Mutations at an antibody interface with dephospho-CoA kinase

The target was a bacterial dephospho-CoA kinase: MLKVGLTGGIGAGKSEVSRLLDAYGAVIVDADKIAREVVEPGTPGLAAVVAEFGEDVLTPDGSLDRPKLGSVVFADSGRLAALNAIVHPLVGERSAELERLAEESDGAAVVVHDVPLLAENGLAPLYDLVLVVDASPKTQLDRLVRLRGMTEDDASARMAAQASREERLALADIVIGNDGPVEELEARVREVWDELRRRADEA

The starting antibody Fv, with each chain numbered sequentially, was: VH: EVQLVQSGAEVKKPGSSVKVSCKASGYTFDGSSIHWVRQAPGQGLEWIGEIIPERDHTNYNQKFKDRATLTVDKSTSTAYMELSSLRSEDTAVYYCARRELYFDEPGSLDIWGQGTLVTVSS VL: DIQMTQSPSSVSASVGDRVTITCKASQGIIDQLAWYQQKPGKSPKLLIYAGHRLQSGVPSRFSDSGSGTDFTLTISSLQPEDFATYFCQQSRYLPWTFGGGTKVEIK

Modelled complex:
Amino acid sequence: MLKVGLTGGIGAGKSEVSRLLDAYGAVIVDADKIAREVVEPGTPGLAAVVAEFGEDVLTPDGSLDRPKLGSVVFADSGRLAALNAIVHPLVGERSAELERLAEESDGAAVVVHDVPLLAENGLAPLYDLVLVVDASPKTQLDRLVRLRGMTEDDASARMAAQASREERLALADIVIGNDGPVEELEARVREVWDELRRRADEA
Amino acid sequence: EVQLVQSGAEVKKPGSSVKVSCKASGYTFDGSSIHWVRQAPGQGLEWIGEIIPERDHTNYNQKFKDRATLTVDKSTSTAYMELSSLRSEDTAVYYCARRELYFDEPGSLDIWGQGTLVTVSS
Amino acid sequence: DIQMTQSPSSVSASVGDRVTITCKASQGIIDQLAWYQQKPGKSPKLLIYAGHRLQSGVPSRFSDSGSGTDFTLTISSLQPEDFATYFCQQSRYLPWTFGGGTKVEIK
Repeated sequence: MLKVGLTGGIGAGKSEVSRLLDAYGAVIVDADKIAREVVEPGTPGLAAVVAEFGEDVLTPDGSLDRPKLGSVVFADSGRLAALNAIVHPLVGERSAELERLAEESDGAAVVVHDVPLLAENGLAPLYDLVLVVDASPKTQLDRLVRLRGMTEDDASARMAAQASREERLALADIVIGNDGPVEELEARVREVWDELRRRADEA
Repeated sequence: EVQLVQSGAEVKKPGSSVKVSCKASGYTFDGSSIHWVRQAPGQGLEWIGEIIPERDHTNYNQKFKDRATLTVDKSTSTAYMELSSLRSEDTAVYYCARRELYFDEPGSLDIWGQGTLVTVSS
Repeated sequence: DIQMTQSPSSVSASVGDRVTITCKASQGIIDQLAWYQQKPGKSPKLLIYAGHRLQSGVPSRFSDSGSGTDFTLTISSLQPEDFATYFCQQSRYLPWTFGGGTKVEIK
């Protein structure tokens, strides 16, 4: 099994790279998606959240009212810490389970962890190699404004809150440029997939 | 209860080595890193390095690179810091501290061991 | 190495006073700064970590502000148990570095 960390700046196109790698045969571990899944109705995670925060954080259909919970933890960092104490272990357990299933299914599996804050949180040592999806600051800004409807000021502020482009690139074992049309990205991701598969076969 | 329990105080001669242990309990050892920080008497805090147990990955302060060795025993959830070629200026309290490695927030040193006094004197 | 400059080095204050401690990084660290409290003979205790997040169990009279290079810890109403030394610490760049400390003395 090859354990790969995938990251990139806001608006660089990391989600499209993840989708392409999935389509080629990678096992995608998306910690944000898992964090939502571990607290869906009927899970031990939701039961633990209700035990900590009360039933008032539920919608009438029994699912988690995410805007309401968000307001509660935004106002009180101690409540955020309590939520994270429930969610973080469950994400870790599910991520480890997905890795075990991937390796049992294919000893040469390529498991790609989608980690937006890889650089900021110092997580690179957890992976066999790091992929960085890279776009120029101009491309990032243009995409955030046009595709996500952000103001230029808000987009610039979010970009400035992240690790710099230089810092992300310094962590990269492989860089996937995404300043061009989708066809160029697809060709590059295919090339990267072939390399990842080659390295996983050597393990 | 999450805790880090360190080995007891040591008195050492210059030129010798010391190995301090840090036993973790109450949390998943592999999901965190262990940092080592020292404090000379009446002084501030100095970072020595970290070890990430999952891959035995280490980062050292360059000051200590040639003298410090960080290791773990995953089977006992214990981290070790060995400092060699001891000098009188190495007299300090040595702390281990935990940093959680999360996908969605930066970690900090949220749990500290009680400290281990190492005295280096002739 | 990132130099963390803390001021003042000490302060004397009365119970109920607002106390402000500053910390300056020699280069930008975004918001990757933590504050620790250390009482005599004890280990440091985490108060506030990156993103201005108050650690669980820490009283709400502790807060911080700042980003980039300039950071401030505020104790809004000093209590007798707040007599301690306070350290800032950056975690953006290796080696991790601490400020020199600020000793807060009651009275």

Every structure described here, and every gain or loss in binding, was estimated by computation rather than measured.

The first variant combined heavy-chain F103I with light-chain R92K, and predicted binding was far weaker. F103 had rested against target A31, D32 and V91, while R92 had formed a salt bridge with target E167. The variant could not be placed reliably, so its contacts were unknown. The starting design remained the current lead.

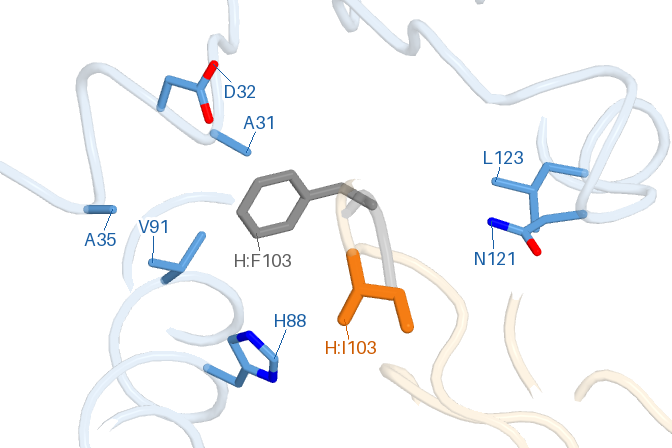
Heavy-chain F103I is shown with the old side chain gray, the new one orange, and target residues including A31, D32 and V91 blue. Dashes in these pictures mark polar contacts in a single prediction; some don't hold up in repeat predictions, and the text doesn't count them.

With heavy-chain L101M and E105L, the modelled interface deteriorated. Methionine reached target L126 as well as L123, but leucine at 105 gave up the glutamate's packing on target H88 and its backbone hydrogen bond to target N121. The antibody shifted, and heavy-chain Y102 lost its hold on the same two residues, which probably outweighed the added packing.

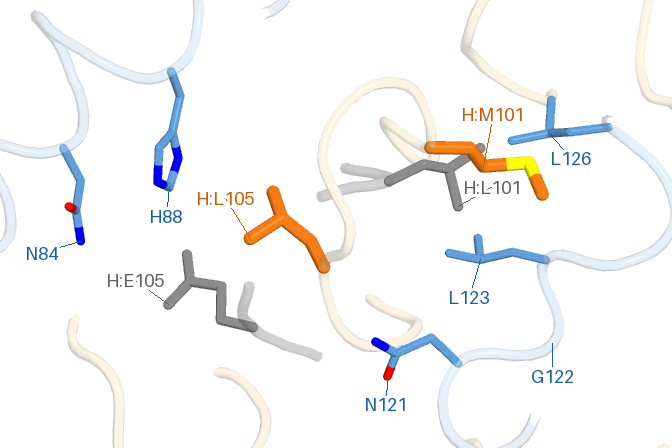
Heavy-chain L101M and E105L are shown with target H88, N121, L123 and L126.

Heavy-chain F103P and light-chain I30V made predicted binding stronger. In CDR-H3, proline traded the phenylalanine's contacts for packing on target V115 and a hydrogen bond between its backbone and that of target L117. Its rigid ring may have favored this arrangement, although neighboring D104 lost target H88 and now lay near the like-charged target D32. In CDR-L1, valine settled against target A161, which isoleucine had only grazed. Either mutation could have contributed, and both entered the current lead.

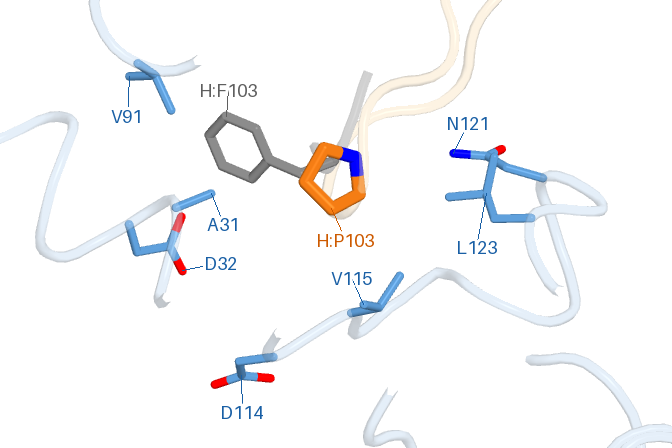
Heavy-chain F103P is shown with target A31, D32, V91 and V115.

The pair heavy-chain H57E and G107H weakened predicted binding sharply. H57 had lain against target P125, and G107 had just brushed target N121. A charge beside proline or added bulk in CDR-H3 might have been responsible, but no dependable complex emerged to show which.

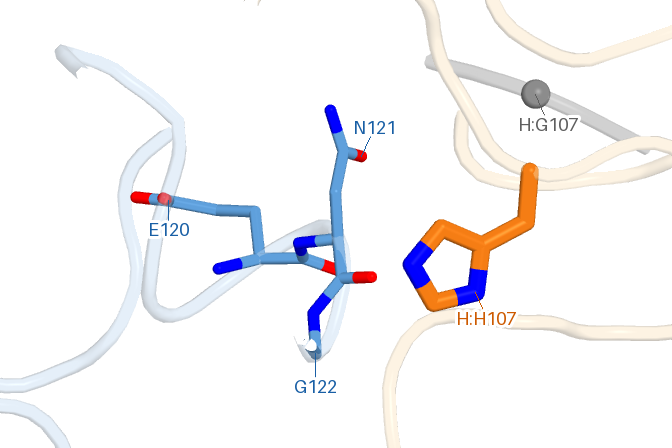
Heavy-chain G107H is shown with target E120, N121 and G122.

When heavy-chain D104Y accompanied light-chain R92L, predicted binding was much weaker, and the antibody's position was uncertain. Tyrosine removed the negative charge near target D32, but may have been too large where aspartate had fitted against target P116. Leucine, for its part, could not replace the arginine's salt bridge to target E167.

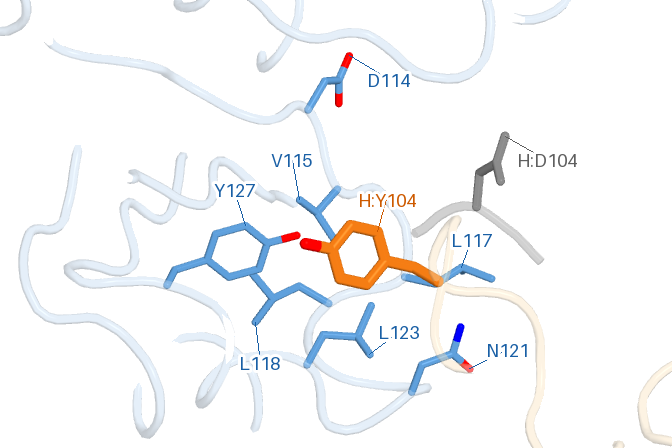
Heavy-chain D104Y is overlaid on the earlier design's pose, with target V115, L117 and N121.

Heavy-chain H57N with P106V gave weaker predicted binding. Asparagine still met target P125, and valine, like proline, only skimmed target L117 and N121. Heavy-chain G107 gained a backbone hydrogen bond to target N121, while heavy-chain D104 lost its packing on target P116. This exchange did not clearly explain the decline.

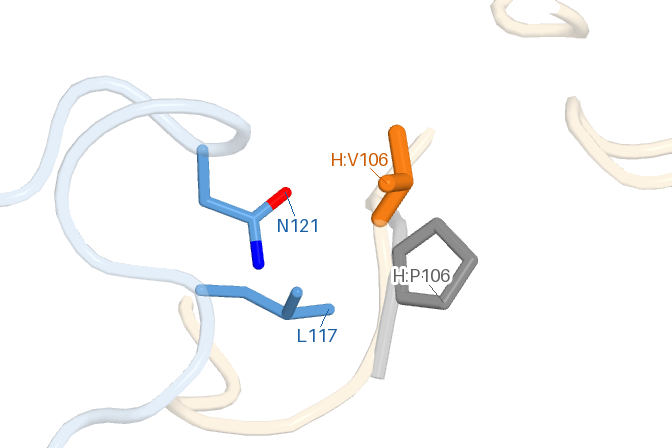
Heavy-chain P106V is shown with target L117 and N121.

After heavy-chain D56A and D104N, the modelled interface improved. Position 56 made no lasting target contact in either form. At 104, asparagine kept the packing on target P116 and replaced the like-charge encounter with target D32 by a hydrogen bond. An amide is about the size of a carboxylate but is neutral and can donate hydrogen bonds, making this the likelier source of the gain, though it was not tested alone. Heavy-chain R55 also moved its hydrogen bond from the backbone of target P125 to that of Y127. This variant became the current lead.

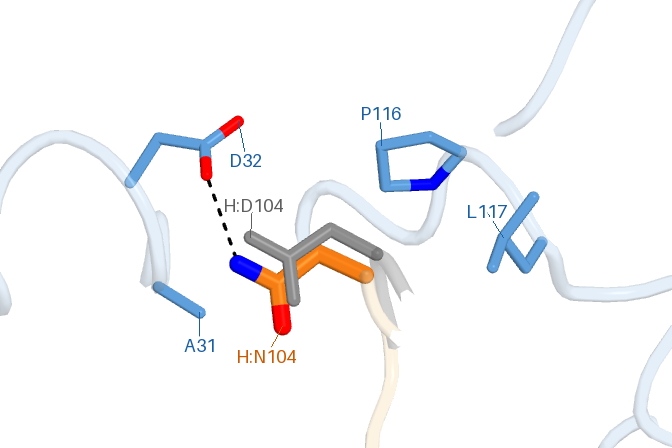
Heavy-chain D104N is shown with target D32 and P116.

Two mutations in CDR-H2, heavy-chain R55Y and H57Y, caused the modelled interface to deteriorate greatly. R55 had formed a salt bridge with target D128 and a hydrogen bond to the backbone of target Y127. Tyrosine lost both and leaned on target P125 and L126 instead. Since position 57 kept its contact with P125, the loss of the arginine's polar interactions seemed the more probable cause.

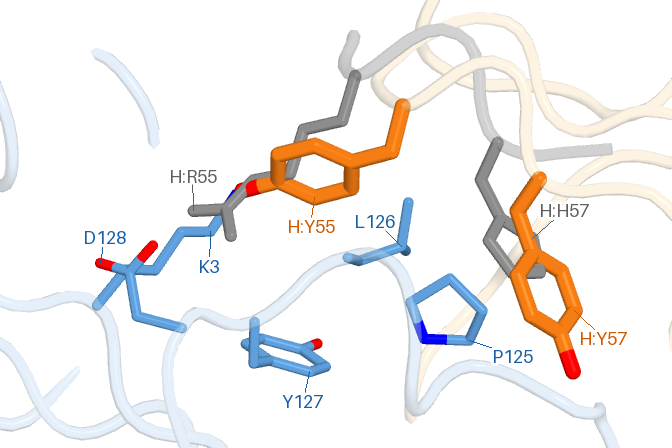
Heavy-chain R55Y and H57Y are shown with target P125, L126, Y127 and D128.

For heavy-chain H57I with Y102V, predicted binding was far weaker. Isoleucine added target L126 to the contact with P125. Valine preserved the backbone hydrogen bond to target N121, but lost both the packing and the hydrogen bond that tyrosine had made with target H88. The short, nonpolar side chain apparently cost more than the new contacts could repay.

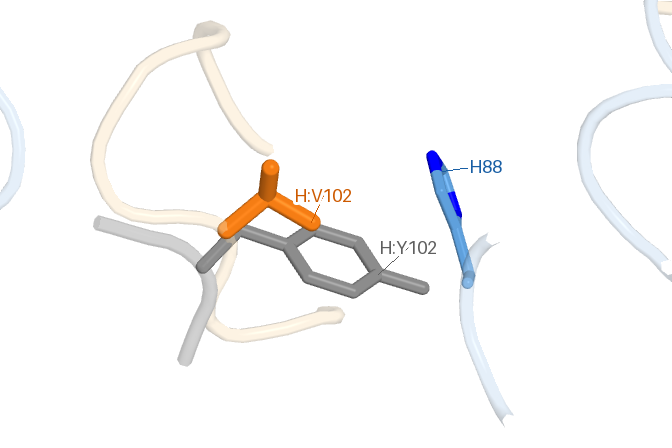
Heavy-chain Y102V is shown with target H88.

A variant carried the reversion heavy-chain P103F together with light-chain Y93H, and its modelled interface deteriorated. Phenylalanine returned to target A31 and V91 and left V115. It retained the backbone hydrogen bond with target L117, so that bond did not require proline. Position 93 stayed at the fringe of target E167. Farther away, heavy-chain R55 lost its contacts with target Y127 and its packing on D128, so the cost may not have been purely local.

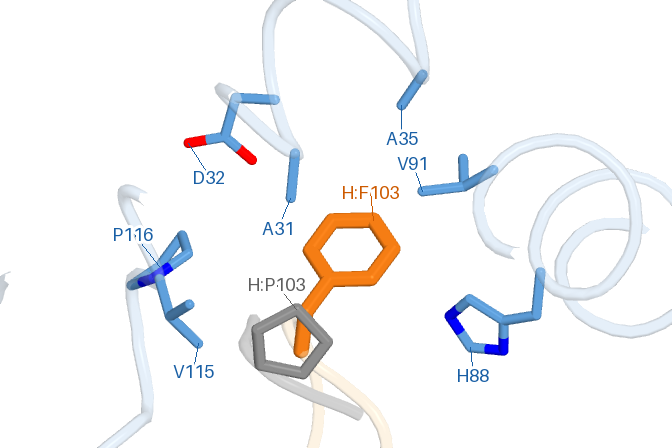
Heavy-chain P103F is shown with target A31, V91 and V115.

Combining heavy-chain I52L and Y102P with light-chain Q32I left predicted binding much weaker. Position 52 moved from target P125 to L126, and position 32 lost its faint contact with target E120. Proline at 102 still touched target H88, but with neither a hydroxyl nor a backbone NH, it made neither of the tyrosine's hydrogen bonds. That was a plausible cause, although heavy-chain R55 also let go of target Y127.

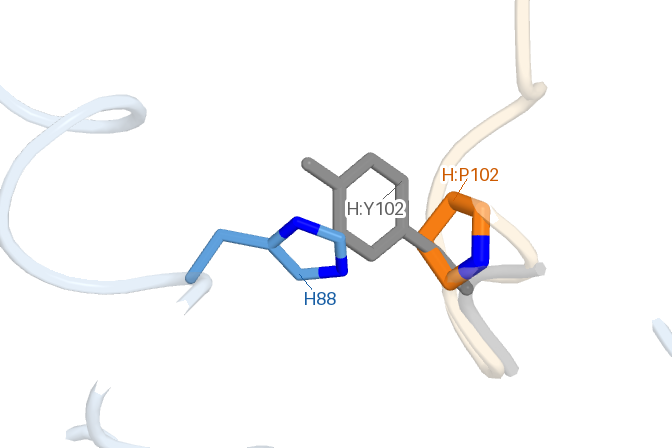
Heavy-chain Y102P is shown with target H88.

With heavy-chain E54V, P103F and N104G, the modelled interface deteriorated severely. Valine removed the salt bridge to target K3, and glycine gave up target D32 and P116. Phenylalanine lay against target A31, H88 and V91, without the proline's links to V115 and L117. The antibody shifted, and with so many interactions lost together, no single mutation could be blamed.

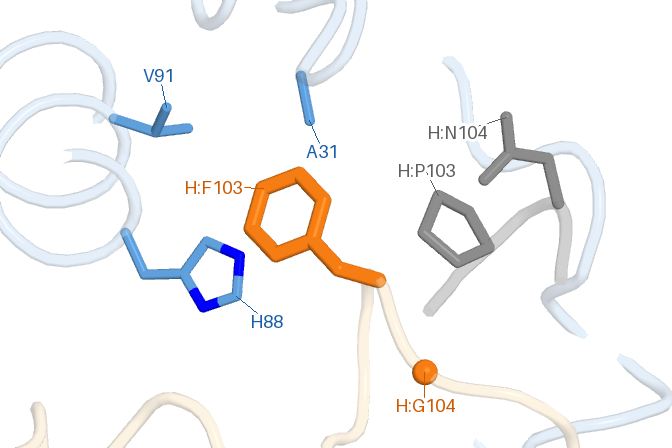
Heavy-chain P103F and N104G are shown with target A31, H88 and V91, the old binder being overlaid on the new pose.

Heavy-chain I52L and P53V, joined by light-chain V30L, produced stronger predicted binding. Leucine at 52 spanned target P125 and L126, where isoleucine had met only P125. Position 53 had no steady target contact before or after, and position 30 stayed on target A161. Broader nonpolar packing may have helped, but I52L had earlier reached only L126 in a much poorer variant, so any benefit seemed to depend on its companions. All three mutations passed into the current lead.

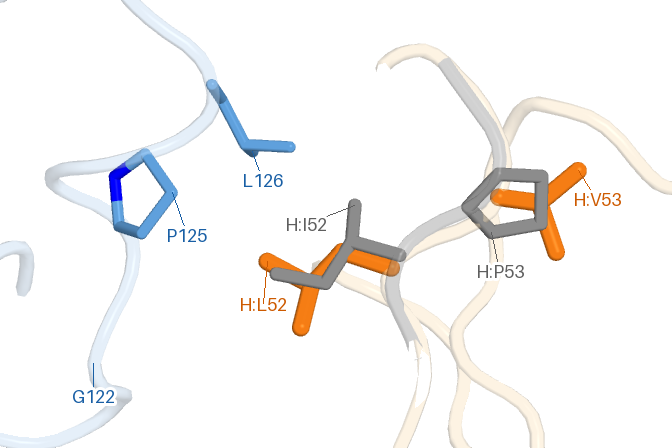
Heavy-chain I52L and P53V are shown with target G122, P125 and L126.

Heavy-chain L52I and L101D with light-chain S56K made predicted binding far weaker, and no trustworthy placement was found. L52I restored a previously tolerated residue, and S56 had scarcely reached target A81. L101, however, had nestled against target L123 and L126, so a carboxylate facing these leucines was the most plausible liability.

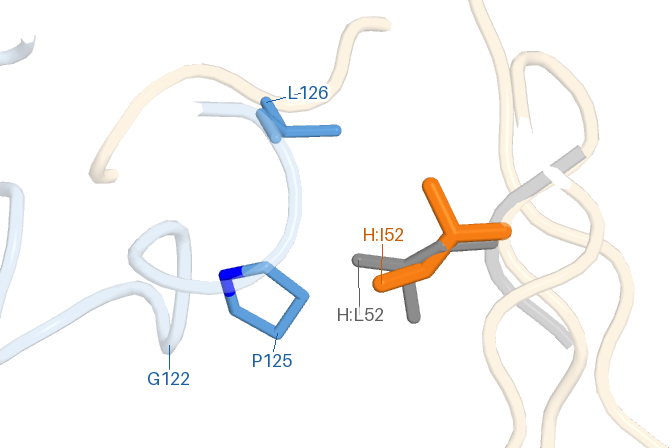
Heavy-chain L52I is overlaid on the earlier design's pose, with target G122, P125 and L126.

The best design overall carried heavy-chain I52L, P53V, D56A, F103P and D104N, plus light-chain I30L by way of valine. Its interface was modelled with confidence, and its predicted binding was far stronger than at the start.

Its sequence was: VH: EVQLVQSGAEVKKPGSSVKVSCKASGYTFDGSSIHWVRQAPGQGLEWIGEILVERAHTNYNQKFKDRATLTVDKSTSTAYMELSSLRSEDTAVYYCARRELYPNEPGSLDIWGQGTLVTVSS VL: DIQMTQSPSSVSASVGDRVTITCKASQGILDQLAWYQQKPGKSPKLLIYAGHRLQSGVPSRFSDSGSGTDFTLTISSLQPEDFATYFCQQSRYLPWTFGGGTKVEIK

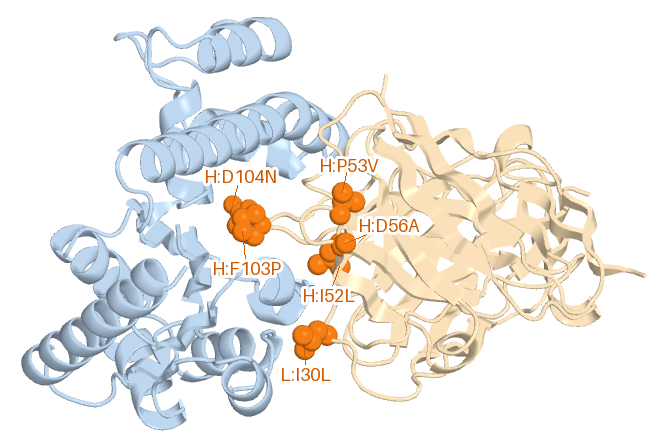
The final complex is shown with the target pale blue, the antibody pale orange, and side chains that differ from the start as orange spheres.

For this target, the predictions favored an interface carried mainly by the heavy chain. In CDR-H3, they preferred proline at 103 against target V115 and a neutral amide at 104 beside target D32. Heavy-chain Y102 and E105 hydrogen-bonded to target H88 and, along with R99, to target N121. The target's nonpolar patch of L123, P125 and L126 suited leucines at heavy-chain 52 and 101, with histidine at 57. Complementary charges paired heavy-chain E54 with target K3, heavy-chain R55 with target D128, and light-chain R92 with target E167, while an aliphatic side chain at light-chain 30 covered target A161.

Because mutations always came in groups, these preferences remained inferences. The predictions argued against breaking the salt bridges, giving up the hydrogen bonds of heavy-chain Y102, or placing an acid beside target D32 or the nonpolar patch.